How can a small helical protein cover an exposed aromatic patch while satisfying the charged and polar groups around it? That was the problem posed by this site on a HicA family addiction module toxin from the Terrabacteria group, where strands, loops and a helix form one mixed surface.

The target sequence was: MPRKYPPLTPDEVVRILRARGFDYDHSRGSHEYYKGTIKGIPRTVTVDVHYGEFDAKMIRFLLDQSGLTREEFYGSTKRTAKKINLRAERYPIPLDEKQG

The starting minibinder, 90 residues long, was: MSRSDVERALSLAEKIQSVDDFREMVRVVKELIRALYRLRDDDDFRDILIIVENYLKFFGEDPDDAELFIRLMKRFIRDVLEFLRRMARQ

Folding the sequences together gives this model.
């Protein structure tokens, strides 16, 4: 059965980013900017915290900004992993690292 | 950093707030990207450039995304306007 990836709220997205080591950098209006390093690459992710839910298409946008796969993104917190029926020994789940 | 490049970026950002046609929004956003590219040595302008490029990449290619693209661009650029106005006054 294919895994379903339900929408996430801005609060859930921010918790994912913080679990992955992103830190709040600054805001402009309702847009918060988070900075971190994923798989050796510096990343900046924007989150409109007044946006409603982020659907599948908006989540793909967030995946590209963050450098996380969809499973890594949802698997960053127990709460969001539970939404996709992912059970792990620890959260965030390990990143899928490439040979460099 | 050229003041005229900042003023051009501001002008395009203000225009975005009144654009309601998908094809026109794509055209104006591409012009904004070119203006922001000339400003990319500044960390803030570089962050804005990357984000606008990603909006265009993800939402500016499929006409079925037109309403979403226009909404997202207006919301993002609305929040960038204060920064652009401040930079234009310096």
């Amino acid at each position: 059965m294919p895994r379903k990836y339900p929408p996430l709220t801005p609060d859930e997205v921010v918790r994912i980013l913080r679990a992955r080591g992103f830190d709040y950098d600054h805001s402009r209006g309702s847009h918060e900017y988070y900075k971190g390093t994923i798989k050796g690459i510096p990343r900046t992710v924007t989150v409109d915290v007044h946006y409603g839910e982020f659907d599948a298409k908006m989540i793909r946008f967030l995946l590209d900004q963050s450098g996380l796969t969809r499973e890594e993104f949802y698997g960053s917190t127990k709460r969001t992993a539970k939404k996709i029926n992912l059970r792990a020994e620890r959260y965030p789940i390990p990143l899928d690292e490439k040979q460099g | 950093m050229s003041r005229s490049d900042v003023e051009r970026a501001l002008s395009l950002a203000e225009k975005i707030q009144s654009v309601d046609d998908f094809r026109e929004m794509v055209r104006v956003v591409k012009e904004l990207i070119r203006a922001l590219y000339r400003l990319r040595d500044d960390d803030d302008f570089r962050d804005i450039l990357i984000i606008v490029e990603n909006y265009l990449k993800f939402f500016g290619e499929d006409p079925d995304d037109a309403e979403l693209f226009i909404r997202l661009m207006k919301r993002f650029i609305r929040d960038v306007l204060e920064f652009l106005r401040r930079m234009a006054r310096q």

The binder met the site with its third and fourth helices. Each variant was made from the best design so far, called the baseline. All structures and binding changes were computed from modelled interfaces, not measured.

## Asp79Asn

Asp79Asn was predicted to destabilize the complex. The binder's aspartate had rested against target Arg28 and Gly29 and hydrogen-bonded to Ser30 and His31, whereas asparagine only grazed Ser30. The side chains are similar in size, so this loop probably favored the carboxylate's charge and accepting oxygens.

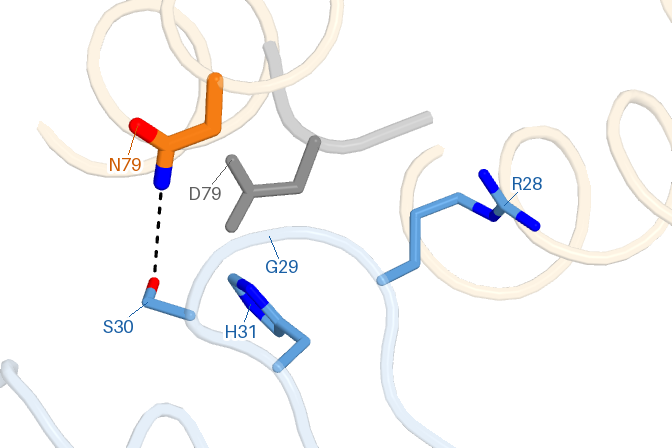
Asp79Asn is shown with the old side chain gray, the new one orange, and target Arg28, Gly29, Ser30 and His31 blue. Only one of the repeated predictions is pictured each time, with dashes for its possible hydrogen bonds; only those that persist from model to model count as bonds in the text.

## Asp47Leu and Phe58Met

Asp47Leu with Phe58Met greatly reduced predicted binding. Binder Asp47 had formed a salt bridge with target Lys35, and Phe58 had lain against target Arg60, Phe61 and Asp64. The variant could not be placed reliably, leaving its contacts unknown, and neither mutation could be blamed alone.

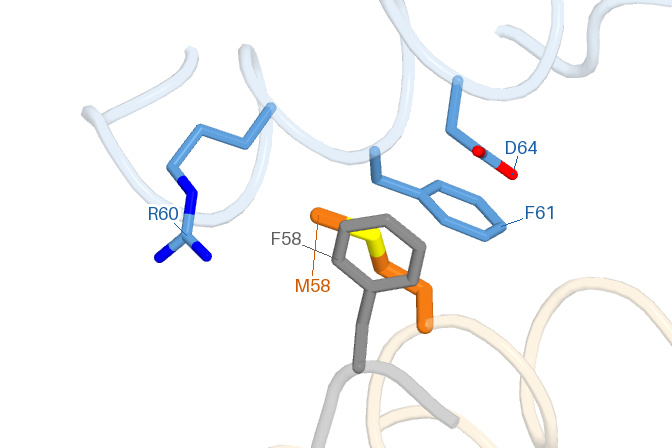
Phe58Met is shown with target Arg60, Phe61 and Asp64.

## Lys57Asp and Phe58Pro

Lys57Asp with Phe58Pro gave a poorer predicted binder. The salt bridge from binder position 57 to target Asp64 disappeared, proline kept only target Phe61 as a neighbor, and the binder shifted. Proline may also have distorted the third helix, since it lacks a backbone amide hydrogen.

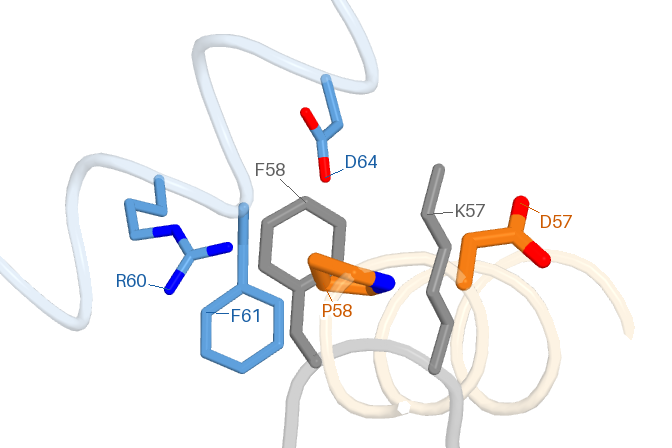
Lys57Asp and Phe58Pro appear beside target Arg60, Phe61 and Asp64.

## Leu72Arg and Phe83Tyr

With Leu72Arg and Phe83Tyr, the modelled interaction got weaker. Arginine still touched target Tyr51 and Met58, and tyrosine, like phenylalanine, only brushed target Arg28. Those contacts did not explain the loss, although placing a charge among hydrophobic neighbors may have been costly.

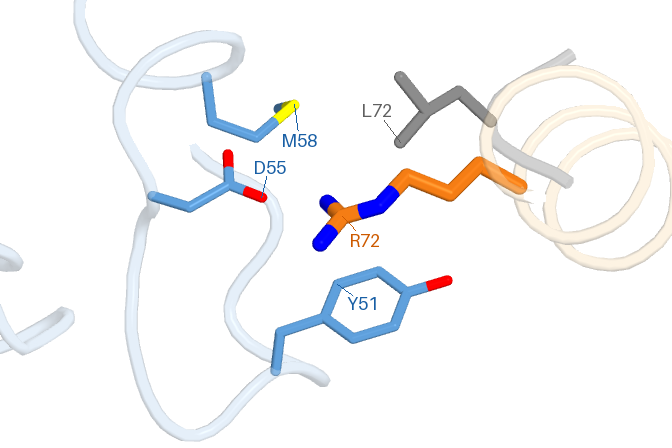
Leu72Arg is shown with target Tyr51, Asp55 and Met58.

## Leu72Asp

Leu72Asp, on its own, was expected to hurt. Aspartate hydrogen-bonded to target Tyr51 but gave up leucine's nonpolar contact with that residue and Met58. The new bond apparently could not repay the lost packing and the cost of drawing a charge out of water.

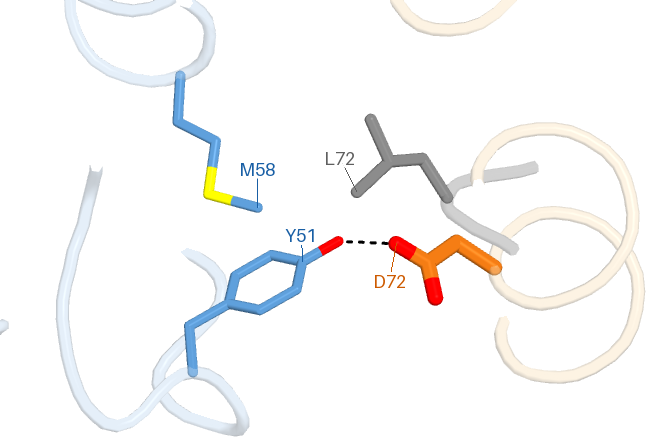
Leu72Asp appears beside target Tyr51 and Met58.

## Ile51Thr and Asn54Met

Ile51Thr with Asn54Met probably reduced predicted binding, so the starting design remained the baseline. Threonine formed hydrogen bonds to target Tyr33 and Thr46. One turn along the third helix, methionine spread across target Phe61, Asp64 and Gln65, where asparagine had touched only Phe61. A broader footprint did not guarantee a gain.

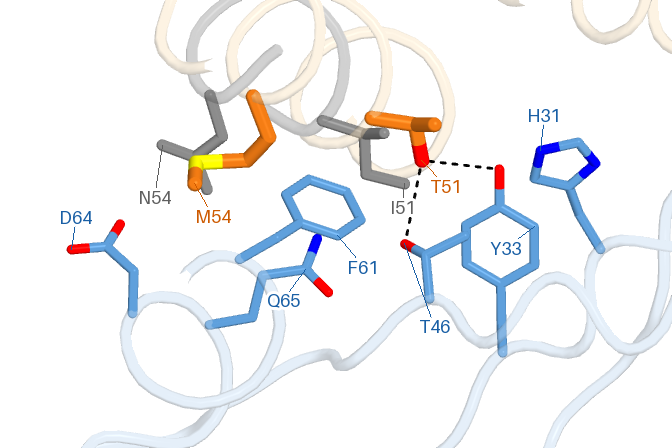
Ile51Thr and Asn54Met are shown with target His31, Tyr33, Thr46, Phe61, Asp64 and Gln65.

## Ile51Thr

Ile51Thr alone was predicted to stabilize the complex and became the baseline. Isoleucine had simply leaned on target Tyr33 and Thr46. Threonine hydrogen-bonded to them while staying snug against Thr46, and binder Asp47 and Ile48 also gained contacts. A small polar side chain seemed to suit these hydroxyl-bearing neighbors, and methionine now looked like the previous variant's liability.

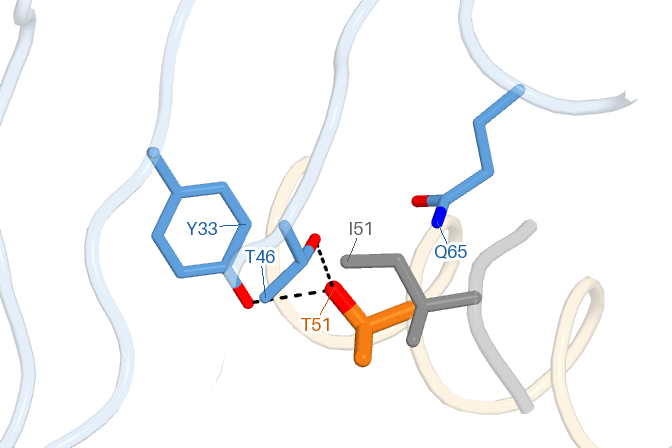
Ile51Thr appears with target Tyr33, Thr46 and Gln65.

## Asp43Lys

Asp43Lys improved predicted binding and was carried forward with Thr51. The binder's aspartate had made no lasting contact, whereas lysine formed a salt bridge with Asp25 on a target strand. That attraction presumably outweighed repulsion from the target's nearby Lys35.

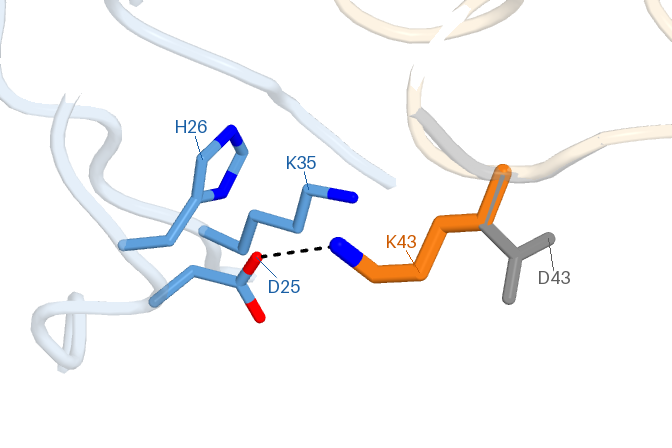
Asp43Lys is shown with target Asp25, His26 and Lys35.

## Asn54Gln

Asn54Gln left predicted binding essentially unchanged, and the baseline stood. The longer amide stayed against target Phe61 and hydrogen-bonded to Gln65 and the backbone of Thr44. Losses elsewhere may have offset this, including binder Thr51's hydrogen bond to target Thr46 and binder Lys57's salt bridge to target Asp64.

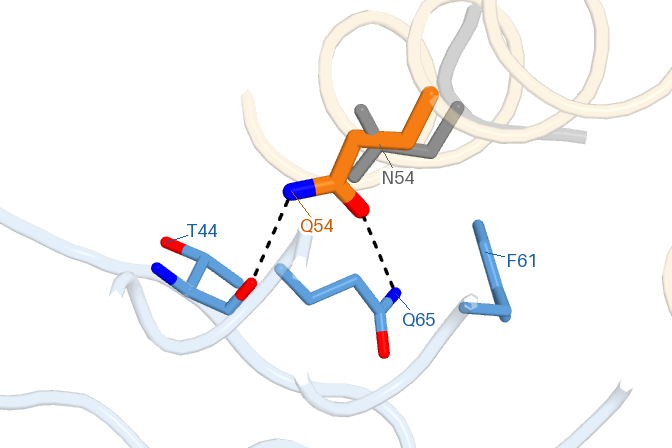
Asn54Gln appears beside target Thr44, Phe61 and Gln65.

## Phe76Tyr

Phe76Tyr was expected neither to help nor to hurt and was set aside. The ring kept its contact with target His31 and added contact and a hydrogen bond with Tyr33. Meanwhile, binder Thr51 and the backbone of Asp47 lost their bonds to that tyrosine, suggesting a mere exchange of partners.

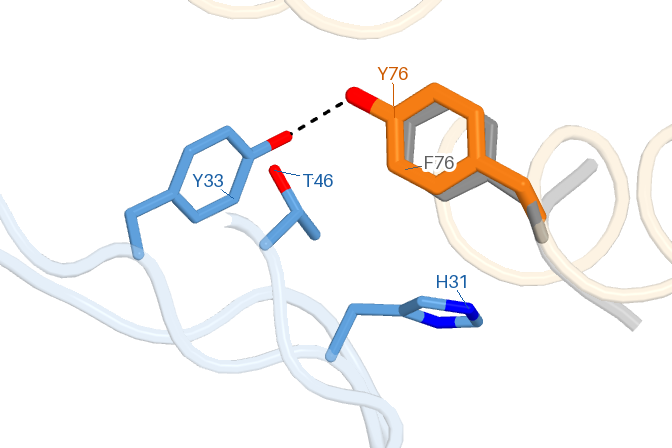
Phe76Tyr is shown with target His31, Tyr33 and Thr46.

## Asn54Gln and Val80Glu

With Asn54Gln and Val80Glu together, the modelled interaction got stronger, and both entered the baseline. Glutamine again bonded to target Thr44 and Gln65. Valine had scarcely reached target Arg28, but glutamate lay against it, formed a salt bridge with it and hydrogen-bonded to target Tyr33. Binder Thr51 lost its hydrogen bonds to the target. Because Asn54Gln alone had been neutral, the gain pointed to Glu80, possibly in concert with glutamine.

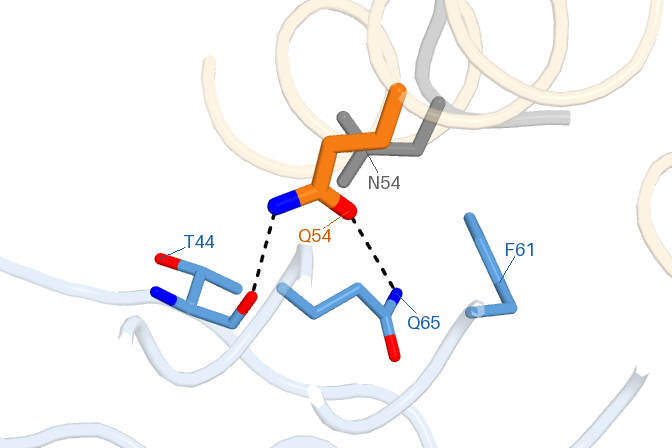
Asn54Gln is shown in this variant with target Thr44, Phe61 and Gln65.

## Lys57Arg and Leu72Val

Lys57Arg with Leu72Val made little difference to predicted binding, and neither was kept. Arginine formed a salt bridge with target Asp64, which the binder's lysine by then only skimmed. Valine preserved leucine's contact with target Met58. A smaller hydrophobic residue therefore seemed tolerable, though opposing effects could have cancelled.

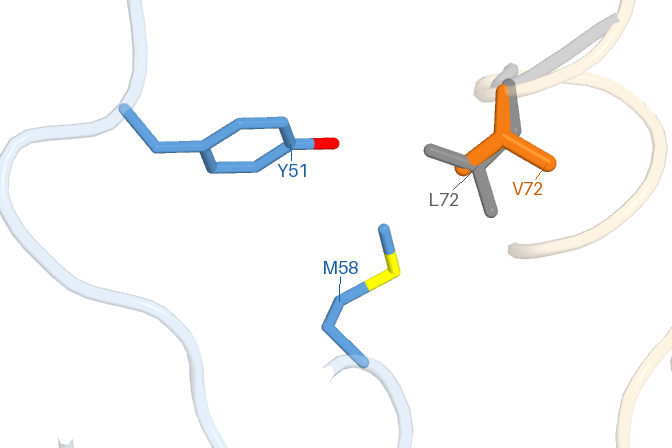
Leu72Val appears beside target Tyr51 and Met58.

## Tyr55Val

Tyr55Val gave a comparable predicted binder and was not adopted. Valine touched target Phe61 as tyrosine had, suggesting that this contact did not require an aromatic ring on the binder.

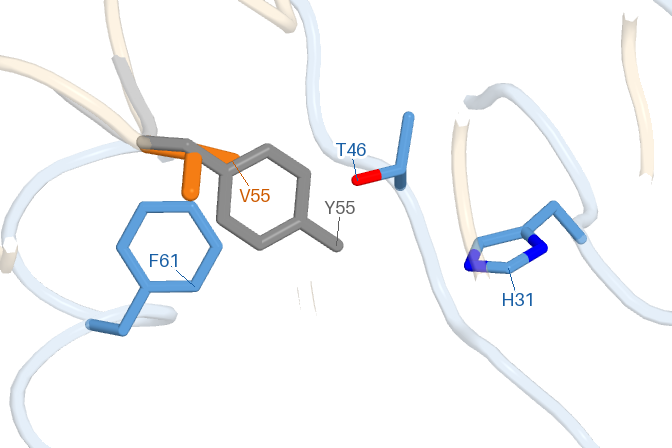
Tyr55Val is shown with target His31, Thr46 and Phe61.

## Arg75Ile

Arg75Ile left the modelled interaction about as strong, and arginine stayed. The salt bridge to target Asp48 vanished, with isoleucine making only glancing contact there and at His31. The bridge apparently contributed little, as can happen when water competes well for both charges.

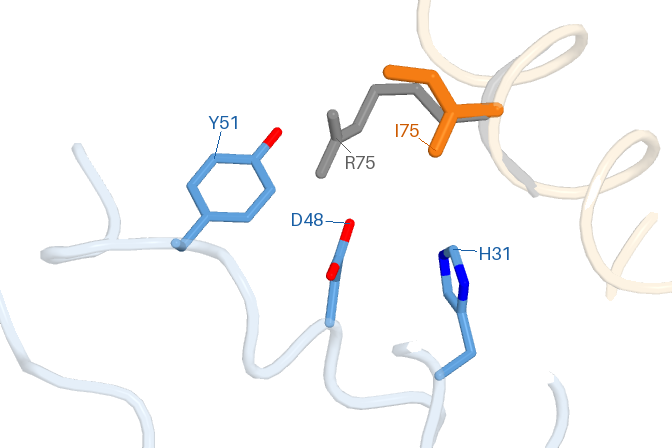
Arg75Ile appears with target His31, Asp48 and Tyr51.

## Gln54Phe

Gln54Phe was predicted to destabilize the complex. The ring covered target Phe61, Asp64 and Gln65 but could not replace glutamine's hydrogen bonds to Gln65 and the Thr44 backbone. Together with the earlier methionine, this suggested that bulky nonpolar side chains fitted poorly at this polar edge.

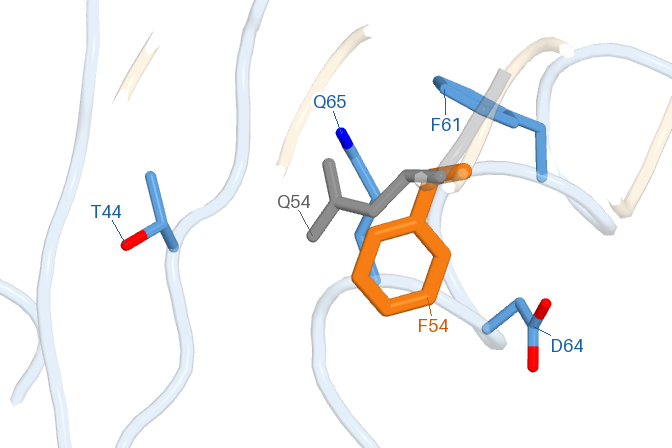
Gln54Phe is shown with target Thr44, Phe61, Asp64 and Gln65.

## Gln54Asn and Glu80Asp

Gln54Asn with Glu80Asp, each one methylene shorter, gave a far poorer predicted binder. Asparagine lost the hydrogen bonds to target Thr44 and Gln65. Aspartate kept the salt bridge to target Arg28 but no longer nestled against it or bonded to Tyr33. Since the amides had earlier been interchangeable, glutamate's reach may have mattered most, although Glu80Asp was never tested alone.

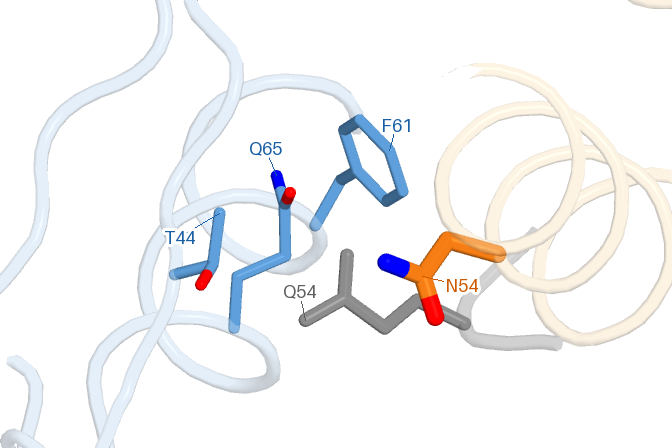
Gln54Asn appears beside target Thr44, Phe61 and Gln65.

## Tyr55Met and Arg75Ser

With Tyr55Met and Arg75Ser, predicted binding was about unchanged, and the baseline held. Methionine maintained contact with target Phe61, while serine gave up the salt bridge to target Asp48 and only lightly touched it and His31. Both binder positions again appeared tolerant.

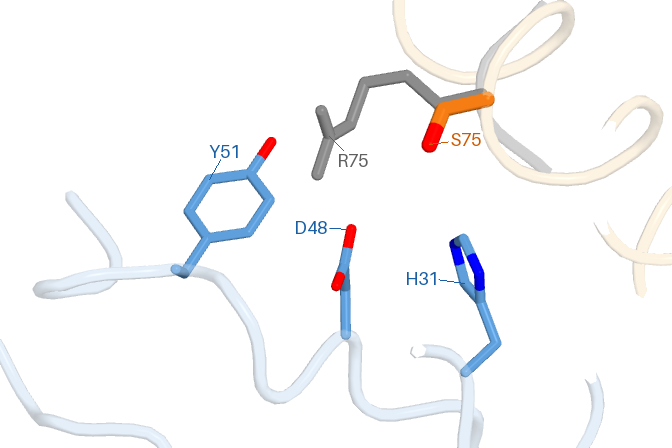
Arg75Ser is shown with target His31, Asp48 and Tyr51.

## What the target wanted

The best design carried Asp43Lys, Ile51Thr, Asn54Gln and Val80Glu. It was a far better predicted binder than the start, with a confidently modelled interface.

Its sequence was: MSRSDVERALSLAEKIQSVDDFREMVRVVKELIRALYRLRDDKDFRDILITVEQYLKFFGEDPDDAELFIRLMKRFIRDELEFLRRMARQ

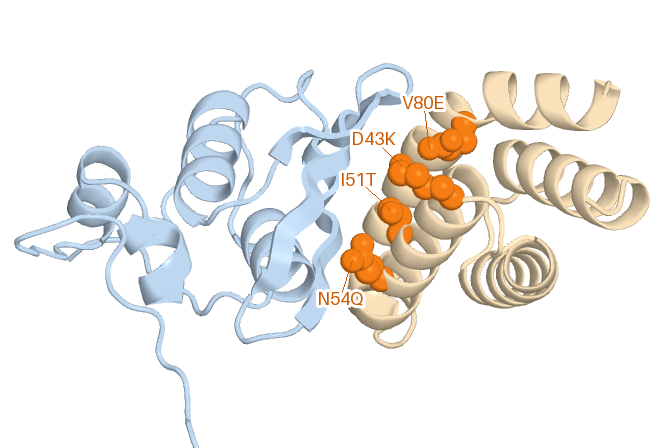
The final complex shows the target in pale blue, the binder in pale orange, and side chains that differ from the start as orange spheres.

Along the target's strands and adjoining loop, the predictions favored well-placed polar groups on the binder: aspartate at 79 for target Ser30 and His31, glutamate at 80 for target Arg28 and Tyr33, lysine at 43 for target Asp25, and threonine at 51 against target Thr46. Binder Asp44 and Asp47 supplied further salt bridges, though their individual worth was not established.

Toward the target's helix, the predictions favored an amide at binder position 54 and a hydrophobic side chain at 72, against target Met58. They also supported keeping binder Phe58 against target Phe61, though it was changed only alongside other mutations. Binder positions 55 and 75 allowed more freedom, and 76 accepted either phenylalanine or tyrosine.

The predictions argued against neutralizing binder Asp79, placing a charge at 72, putting nonpolar bulk at 54, or shortening 54 and 80 together. Extra contacts alone were a poor guide, and the computed gains seemed to come where a side chain's polarity, charge and reach matched its neighbors.